# Substitutions in a minibinder against a C-type lectin domain

The starting design is a helical minibinder of 63 residues, modelled against a C-type lectin domain-containing protein from Anabantiformes.

Target sequence: MASGLHFIVVLCLTSGLWFGADANCIIRHAHPSWPQFGGKSFQFFNNPLTWSEAERFCISVGGHLAALESPATYHFIRQVIFRATNANPTTWVGGTDGPNEGAWLWIGGPRFAFINWGPGEPNGGRAENCIEINLRGLDYVNDADCNLRRPFVCVRRHH

Starting design: QSSEEYKIRVILLILDFGGKNKDKLNEKLSKKEFRKLFKEAVKKNLSDEEIEKRLKEIYKKSQ

This is the structural model for those sequences.
Amino acid sequence: MASGLHFIVVLCLTSGLWFGADANCIIRHAHPSWPQFGGKSFQFFNNPLTWSEAERFCISVGGHLAALESPATYHFIRQVIFRATNANPTTWVGGTDGPNEGAWLWIGGPRFAFINWGPGEPNGGRAENCIEINLRGLDYVNDADCNLRRPFVCVRRHH
Amino acid sequence: QSSEEYKIRVILLILDFGGKNKDKLNEKLSKKEFRKLFKEAVKKNLSDEEIEKRLKEIYKKSQ
Repeated sequence: MASGLHFIVVLCLTSGLWFGADANCIIRHAHPSWPQFGGKSFQFFNNPLTWSEAERFCISVGGHLAALESPATYHFIRQVIFRATNANPTTWVGGTDGPNEGAWLWIGGPRFAFINWGPGEPNGGRAENCIEINLRGLDYVNDADCNLRRPFVCVRRHH
Repeated sequence: QSSEEYKIRVILLILDFGGKNKDKLNEKLSKKEFRKLFKEAVKKNLSDEEIEKRLKEIYKKSQ
């Protein structure tokens, strides 16, 4: 069931019996630290959910689905995914124009600015559009049906 | 902030409804109606019950 890495993380959570020798046992999210970039931290979750379910999960762990704020941030997020999976699975990020058709936003802020869409994207016209990356394993940012189930990346502000 | 949290919650409610009824909704009509509902909900601070009522009305129009 649990992998060796998960066993170590679970042991840290259960080893409150380790007499607090590891201050890291205060971290309850089964991840010692989220990779950090630009004053924020980013974590990939390989648990396919709809876009709204993924956002609710990110909120529950103190964050939001990640914004593609800049080419550098985008590249970092892709690295986080690749390091976690040794692949480029299609992955939810925090962009949507759902109720504001044609008005894209990042669900937790920041301000939506230019991103490097894949060729011909966004093709618009749908009632609900959400942003995914790594479409077909490529360096490709796409608008997709928000009801598809994808792994996802959460972001949190630095404490 | 409760205002931003409310806005996010409304977005999630609308997206959940649209997804569940994707195959039964007229795409062009529902887009316009969802946008109007979102703007009205934020402006008037509509309750979940009122939002759900409006979503059902959009569903009926879209059949």

The binder's first helix lays Ile8, Ile11, Leu12, Ile14 and Leu15 across a target surface formed by the Trp51 to Arg56 helical segment and loop residues Gly98, Pro99 and Ile107. Binder Asp16 and Lys22 add salt bridges, while the second helix reaches target Pro99 to Glu101 and Arg126. All structures and effects on binding are computed estimates, not measurements. Each mutant is compared with the working design, the best sequence up to that point.

## p.Ile8Leu

Within the binder, p.Ile8Leu decreases predicted affinity. Leucine keeps the contact with target Ile107 and adds Glu55, while binder Leu15 gains target Cys146. These added contacts do not explain the decline, and the substitution is dropped.

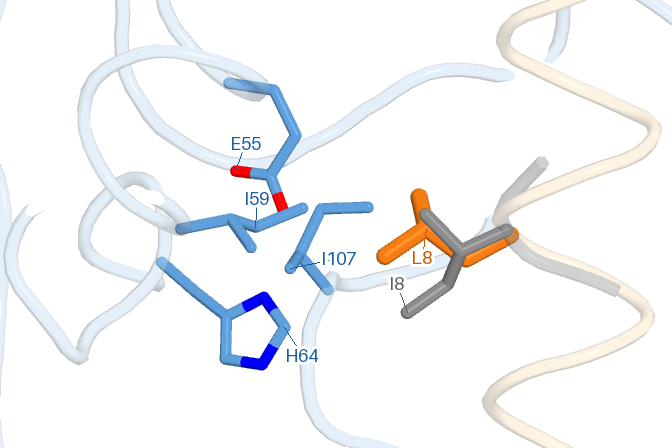
The p.Ile8Leu site, with the old side chain in gray, the new one in orange, and target Glu55, Ile59, His64 and Ile107 in blue. Here and below, any dashes link polar atoms that lie close in one sampled model; only those that persist from model to model count as bonds in the text.

## p.Ile14Asn + p.Arg35Trp

Under p.Ile14Asn + p.Arg35Trp, predicted binding is far worse. Beforehand, binder Ile14 rests against target Pro99, and binder Arg35 grazes the same loop. The mutant cannot be placed reliably and is discarded. Either the loss of a nonpolar contact or the bulk of tryptophan could be responsible.

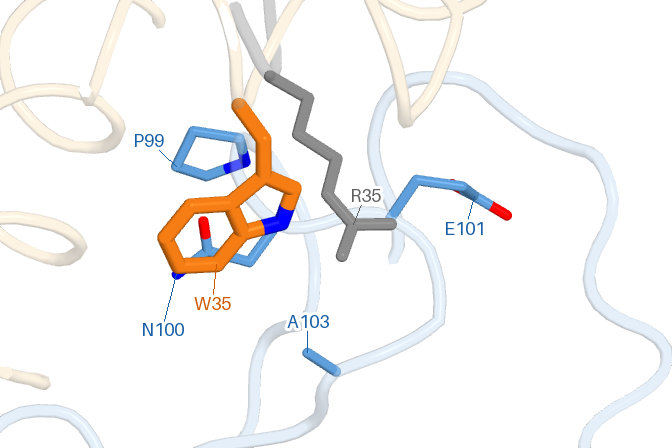
The p.Arg35Trp site, laid onto the earlier pose, with target Pro99, Asn100 and Glu101.

## p.Ile11Glu

The p.Ile11Glu substitution is expected to make the design bind worse and is not kept. Isoleucine spans target Pro99 and Ile107, whereas glutamate retains only Pro99. A carboxylate is probably poorly suited to lying between these nonpolar side chains.

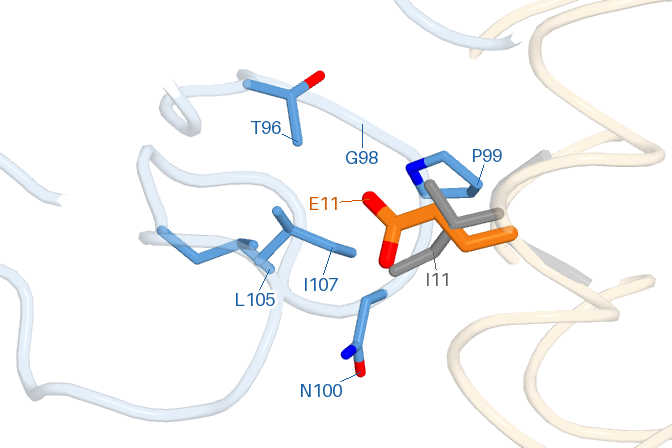
The p.Ile11Glu site with target Pro99, Leu105 and Ile107.

## p.Lys31Val

With p.Lys31Val, computed affinity declines from that of the working design. Lysine forms a salt bridge with target Glu101, hydrogen bonds to the Gly125 backbone and lies against Arg126. Short, uncharged valine only brushes Arg126, which plausibly accounts for the loss. Lysine stays.

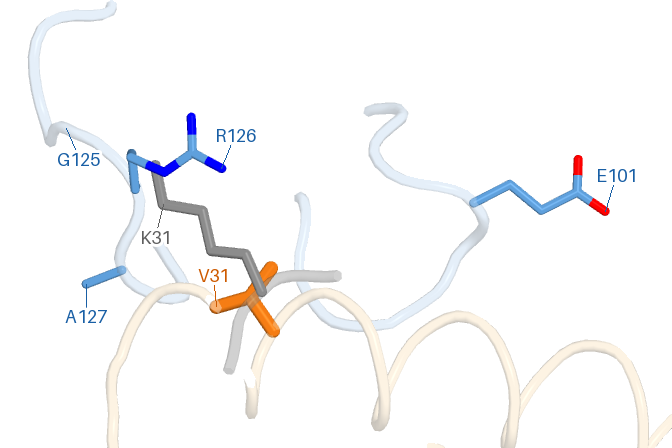
The p.Lys31Val site with target Glu101, Gly125 and Arg126.

## p.Lys20Gln

The p.Lys20Gln substitution is predicted to leave binding about the same and is not adopted. Lysine scarcely reaches target Asn147, and glutamine has no persistent partner, so little appears to be at stake.

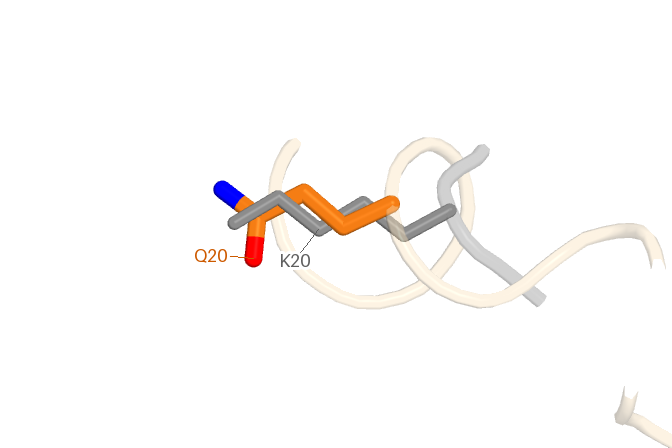
The p.Lys20Gln site, with no target residue near enough to draw.

## p.Lys22Asn

For p.Lys22Asn, modelled binding moves in neither direction appreciably. The salt bridge to target Asp145 gives way to a faint contact with Asn147, and the pose shifts. Binder Leu15 gains target Ser52 and Cys146, and binder Lys28 gains target Ala127, perhaps offsetting the loss. The working design is unchanged.

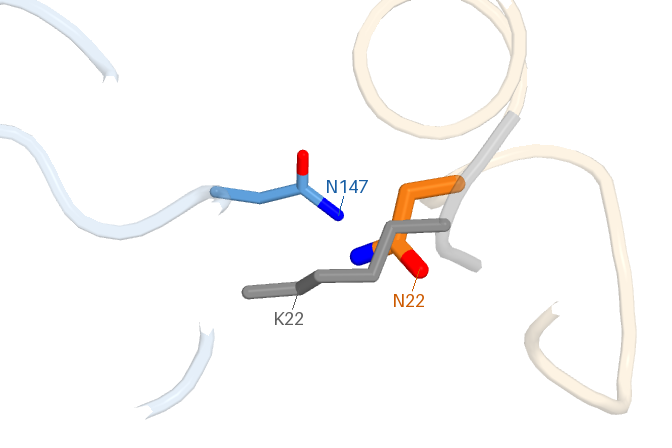
The p.Lys22Asn site with target Asn147, the old binder laid onto the new pose.

## p.Arg35Gln

The p.Arg35Gln change does not noticeably alter predicted affinity and is set aside. Glutamine settles against target Glu101, which arginine only skims, but binder Lys31 loses target Gly125 and Arg126. The gain and losses may cancel.

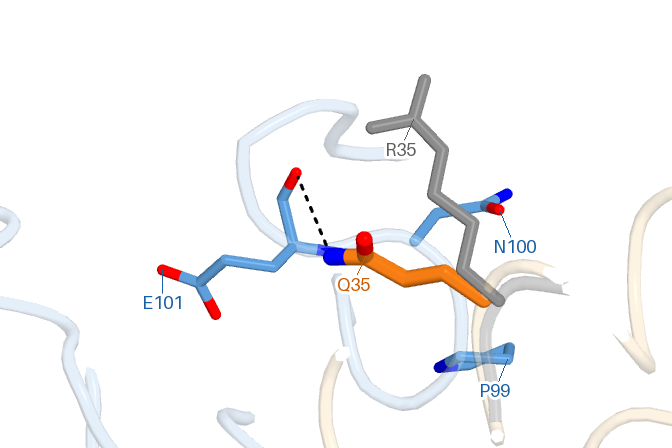
The p.Arg35Gln site with target Pro99, Asn100 and Glu101.

## p.Leu15Ile + p.Arg35Lys

Under p.Leu15Ile + p.Arg35Lys, predicted binding is better, and both enter the working design. Binder residue 15 keeps target Trp51 and exchanges Gly98 for Thr96 and Cys146. Binder Lys35 lies against target Asn100, and binder Ile11 gains target Leu105. Isoleucine branches closer to the backbone than leucine and may fit this surface better, although this mutant cannot apportion the credit.

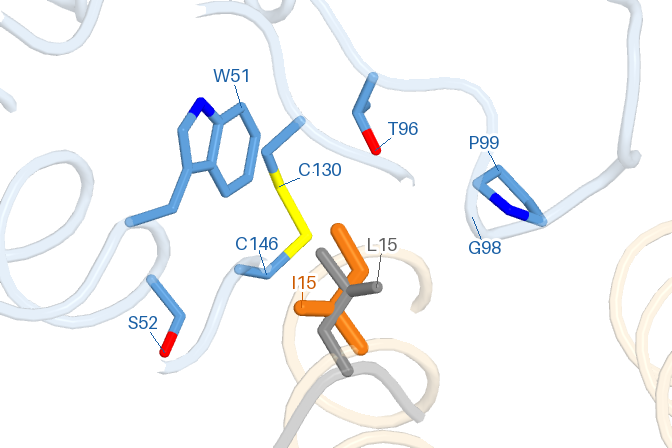
The p.Leu15Ile site with target Trp51, Thr96, Gly98 and Cys146.

## p.Leu12Arg + p.Lys20Trp

Together, p.Leu12Arg + p.Lys20Trp are expected to make the design bind far worse, and both are dropped. Binder Leu12 covers target Trp51, Ser52, Glu55 and Arg56, while binder Lys20 is peripheral. The mutant has no dependable pose. Placing a positive charge beside target Arg56 is a plausible cause, but the tryptophan may also contribute.

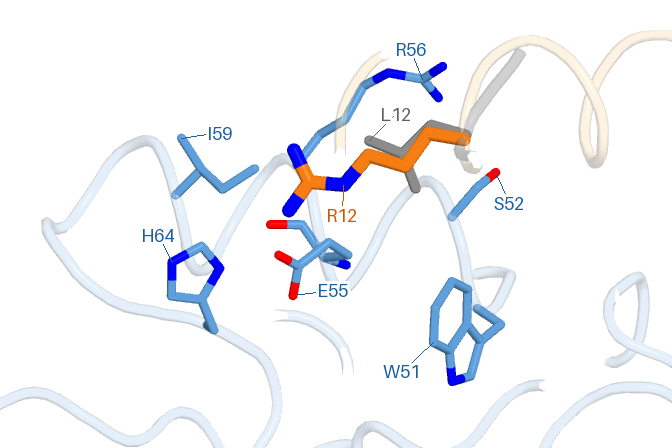
The p.Leu12Arg site, laid onto the earlier pose, with target Trp51, Ser52, Glu55 and Arg56.

## p.Asp16Leu

With p.Asp16Leu, computed affinity falls far below that of the working design. Aspartate hydrogen bonds to target Ser52 and forms a salt bridge with Arg56. Leucine can do neither, and no reliable complex emerges, suggesting that these polar bonds anchor the first helix. Aspartate stays.

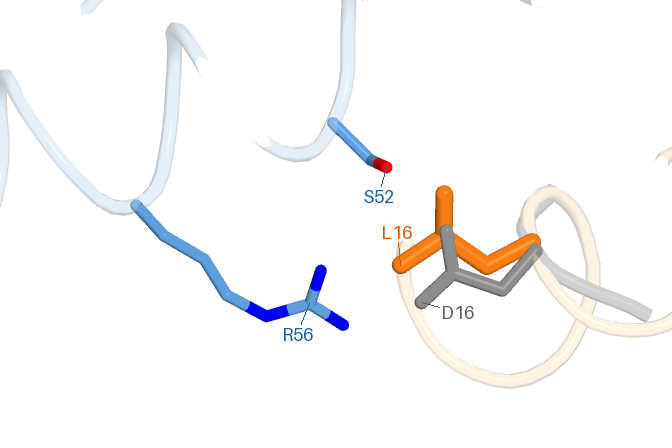
The p.Asp16Leu site, laid onto the earlier pose, with target Ser52 and Arg56.

## p.Ile11Leu

The p.Ile11Leu substitution is predicted to weaken binding and is rejected. Isoleucine touches target Pro99, Leu105 and Ile107, but leucine keeps only Pro99, and binder Lys35 loses target Asn100. Since glutamate and leucine both fare worse here, shape seems to matter as well as hydrophobicity.

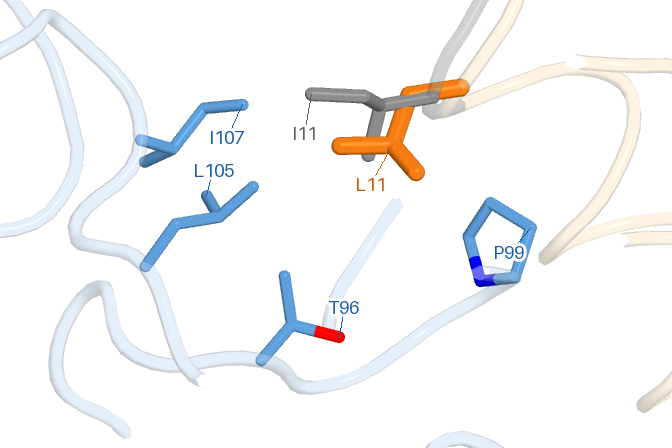
The p.Ile11Leu site with target Pro99, Leu105 and Ile107.

## p.Gly18Arg

For p.Gly18Arg, modelled binding moves upward, and the substitution is carried forward. Glycine makes no lasting contact, whereas arginine hydrogen bonds to the target Gly98 backbone and forms a salt bridge with Glu101. Binder Lys31 gives up its own bridge to that glutamate. The benefit may come from one long side chain securing the loop at two points.

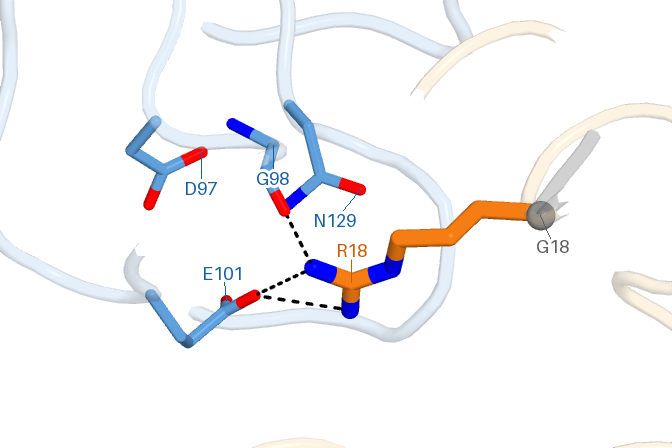
The p.Gly18Arg site with target Asp97, Gly98, Glu101 and Asn129.

## p.Ile15Leu

Within the binder, the reversion p.Ile15Leu decreases predicted affinity, so isoleucine stays. Leucine keeps target Trp51 but trades Thr96 and Cys146 back for Gly98. Because binder Lys35 remains, this mutant isolates position 15 and shows that isoleucine contributes in its own right.

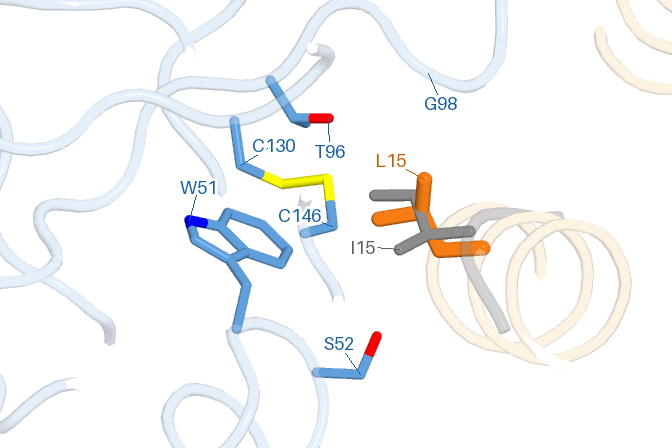
The p.Ile15Leu site with target Trp51, Thr96, Gly98 and Cys146.

## p.Lys32Glu

Under p.Lys32Glu, predicted binding is essentially unaffected, and lysine is retained. Neither side chain steadily engages the target from this second-helix position, which probably explains why charge reversal is tolerated.

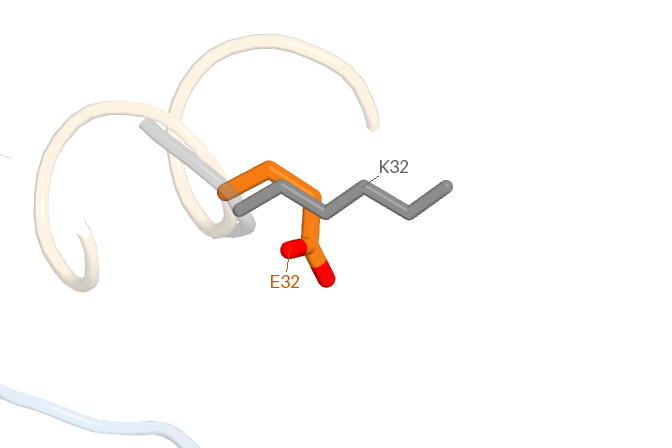
The p.Lys32Glu site, with no target residue near enough to draw.

## p.Lys20Phe + p.Leu25Lys

The pair p.Lys20Phe + p.Leu25Lys is expected to make the design bind far worse and is discarded. Neither position has a stable target contact before or after, and binder Arg18 even gains a hydrogen bond to the target Arg126 backbone, so the contacts offer no explanation. One possibility is a disturbance of the binder's own fold around the loop carrying Leu25.

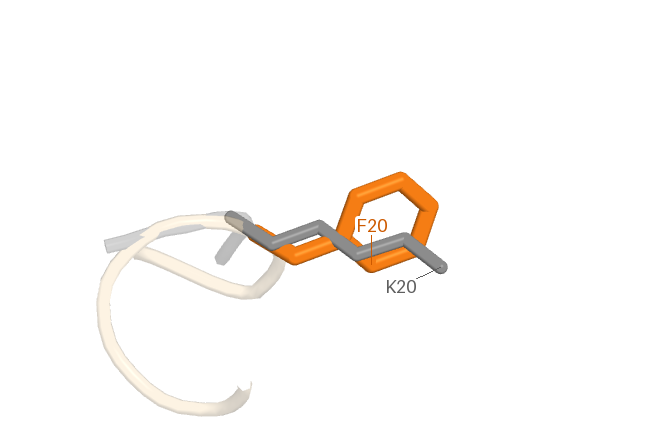
The p.Lys20Phe site, with no target residue near enough to draw.

## p.Ile8Thr

With p.Ile8Thr, computed affinity improves over the working design, and threonine is adopted. It preserves the contact with target Ile107, while binder Glu4 now meets target Gly108 and Gly109 and hydrogen bonds to the latter's backbone. The smaller side chain may let this end of the helix settle against the loop in a way that isoleucine and leucine do not.

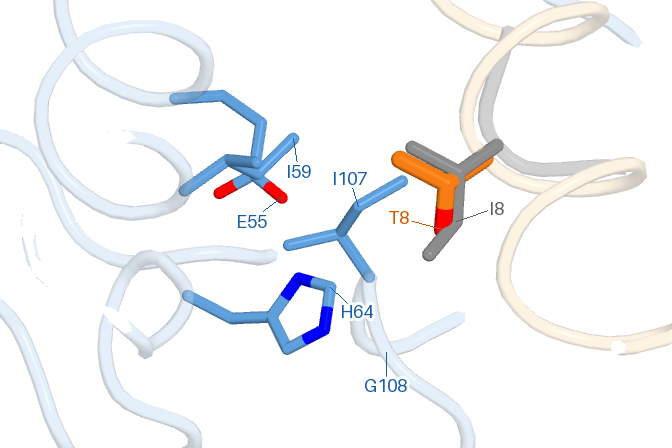
The p.Ile8Thr site with target Glu55, Ile107 and Gly108.

## p.Glu52Ile

The p.Glu52Ile substitution is predicted to leave binding about the same and is not retained. This position lies in the binder's third helix, where neither residue makes a sustained contact with the target.

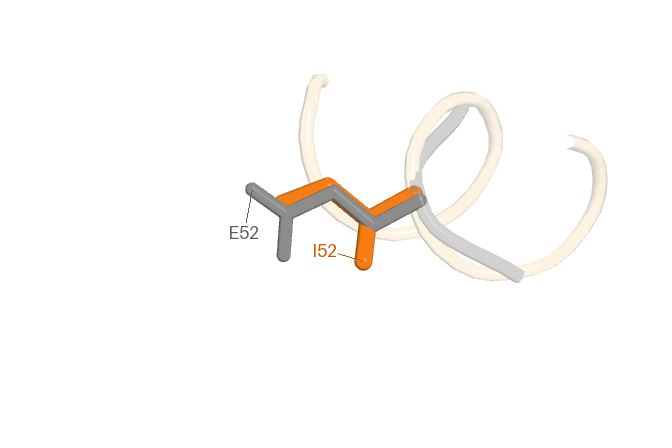
The p.Glu52Ile site, with no target residue near enough to draw.

## p.Ile8Thr + p.Leu15Ile + p.Gly18Arg + p.Arg35Lys

The best design overall carries these four substitutions. Its interface is confidently modelled, and its predicted binding is far better than that of the starting design.

Final design: QSSEEYKTRVILLIIDFRGKNKDKLNEKLSKKEFKKLFKEAVKKNLSDEEIEKRLKEIYKKSQ

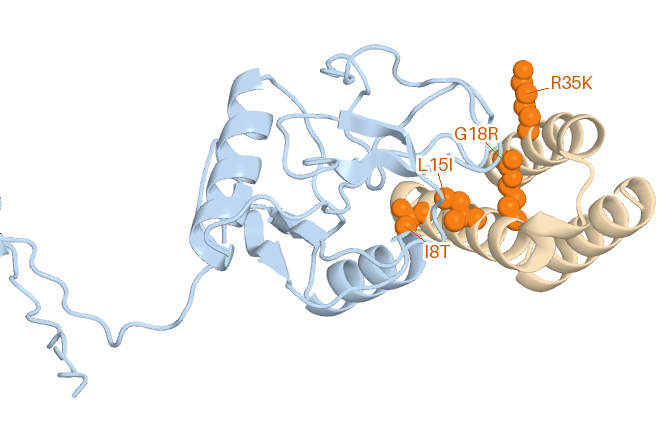
The final complex, with the target in pale blue, the binder in pale orange and side chains that differ from the start as orange spheres.

The predictions favor a closely fitted nonpolar face on the binder's first helix. Isoleucine is preferred at position 11, against target Pro99, Leu105 and Ile107, and at position 15, against target Trp51, Thr96 and Cys146. The smaller threonine suits position 8. Binder Leu12 and Ile14 complete this face and seem worth preserving, although each is altered only in a double mutant.

Around that face, the predictions favor charged side chains with defined partners: binder Asp16 for target Ser52 and Arg56, binder Arg18 for target Gly98 and Glu101, and the long binder Lys31 beside the same glutamate. Binder Lys35 contacts the target's Pro99 loop, but its separate contribution is unresolved. Binder positions 20, 22, 32 and 52 tolerate the single substitutions examined.

The predictions disfavor leucine at binder positions 8, 11, 15 and especially 16, glutamate at 11 and valine at 31. They also strongly disfavor p.Ile14Asn + p.Arg35Trp and both pairs that place an aromatic residue at position 20, without establishing which member of each pair is responsible.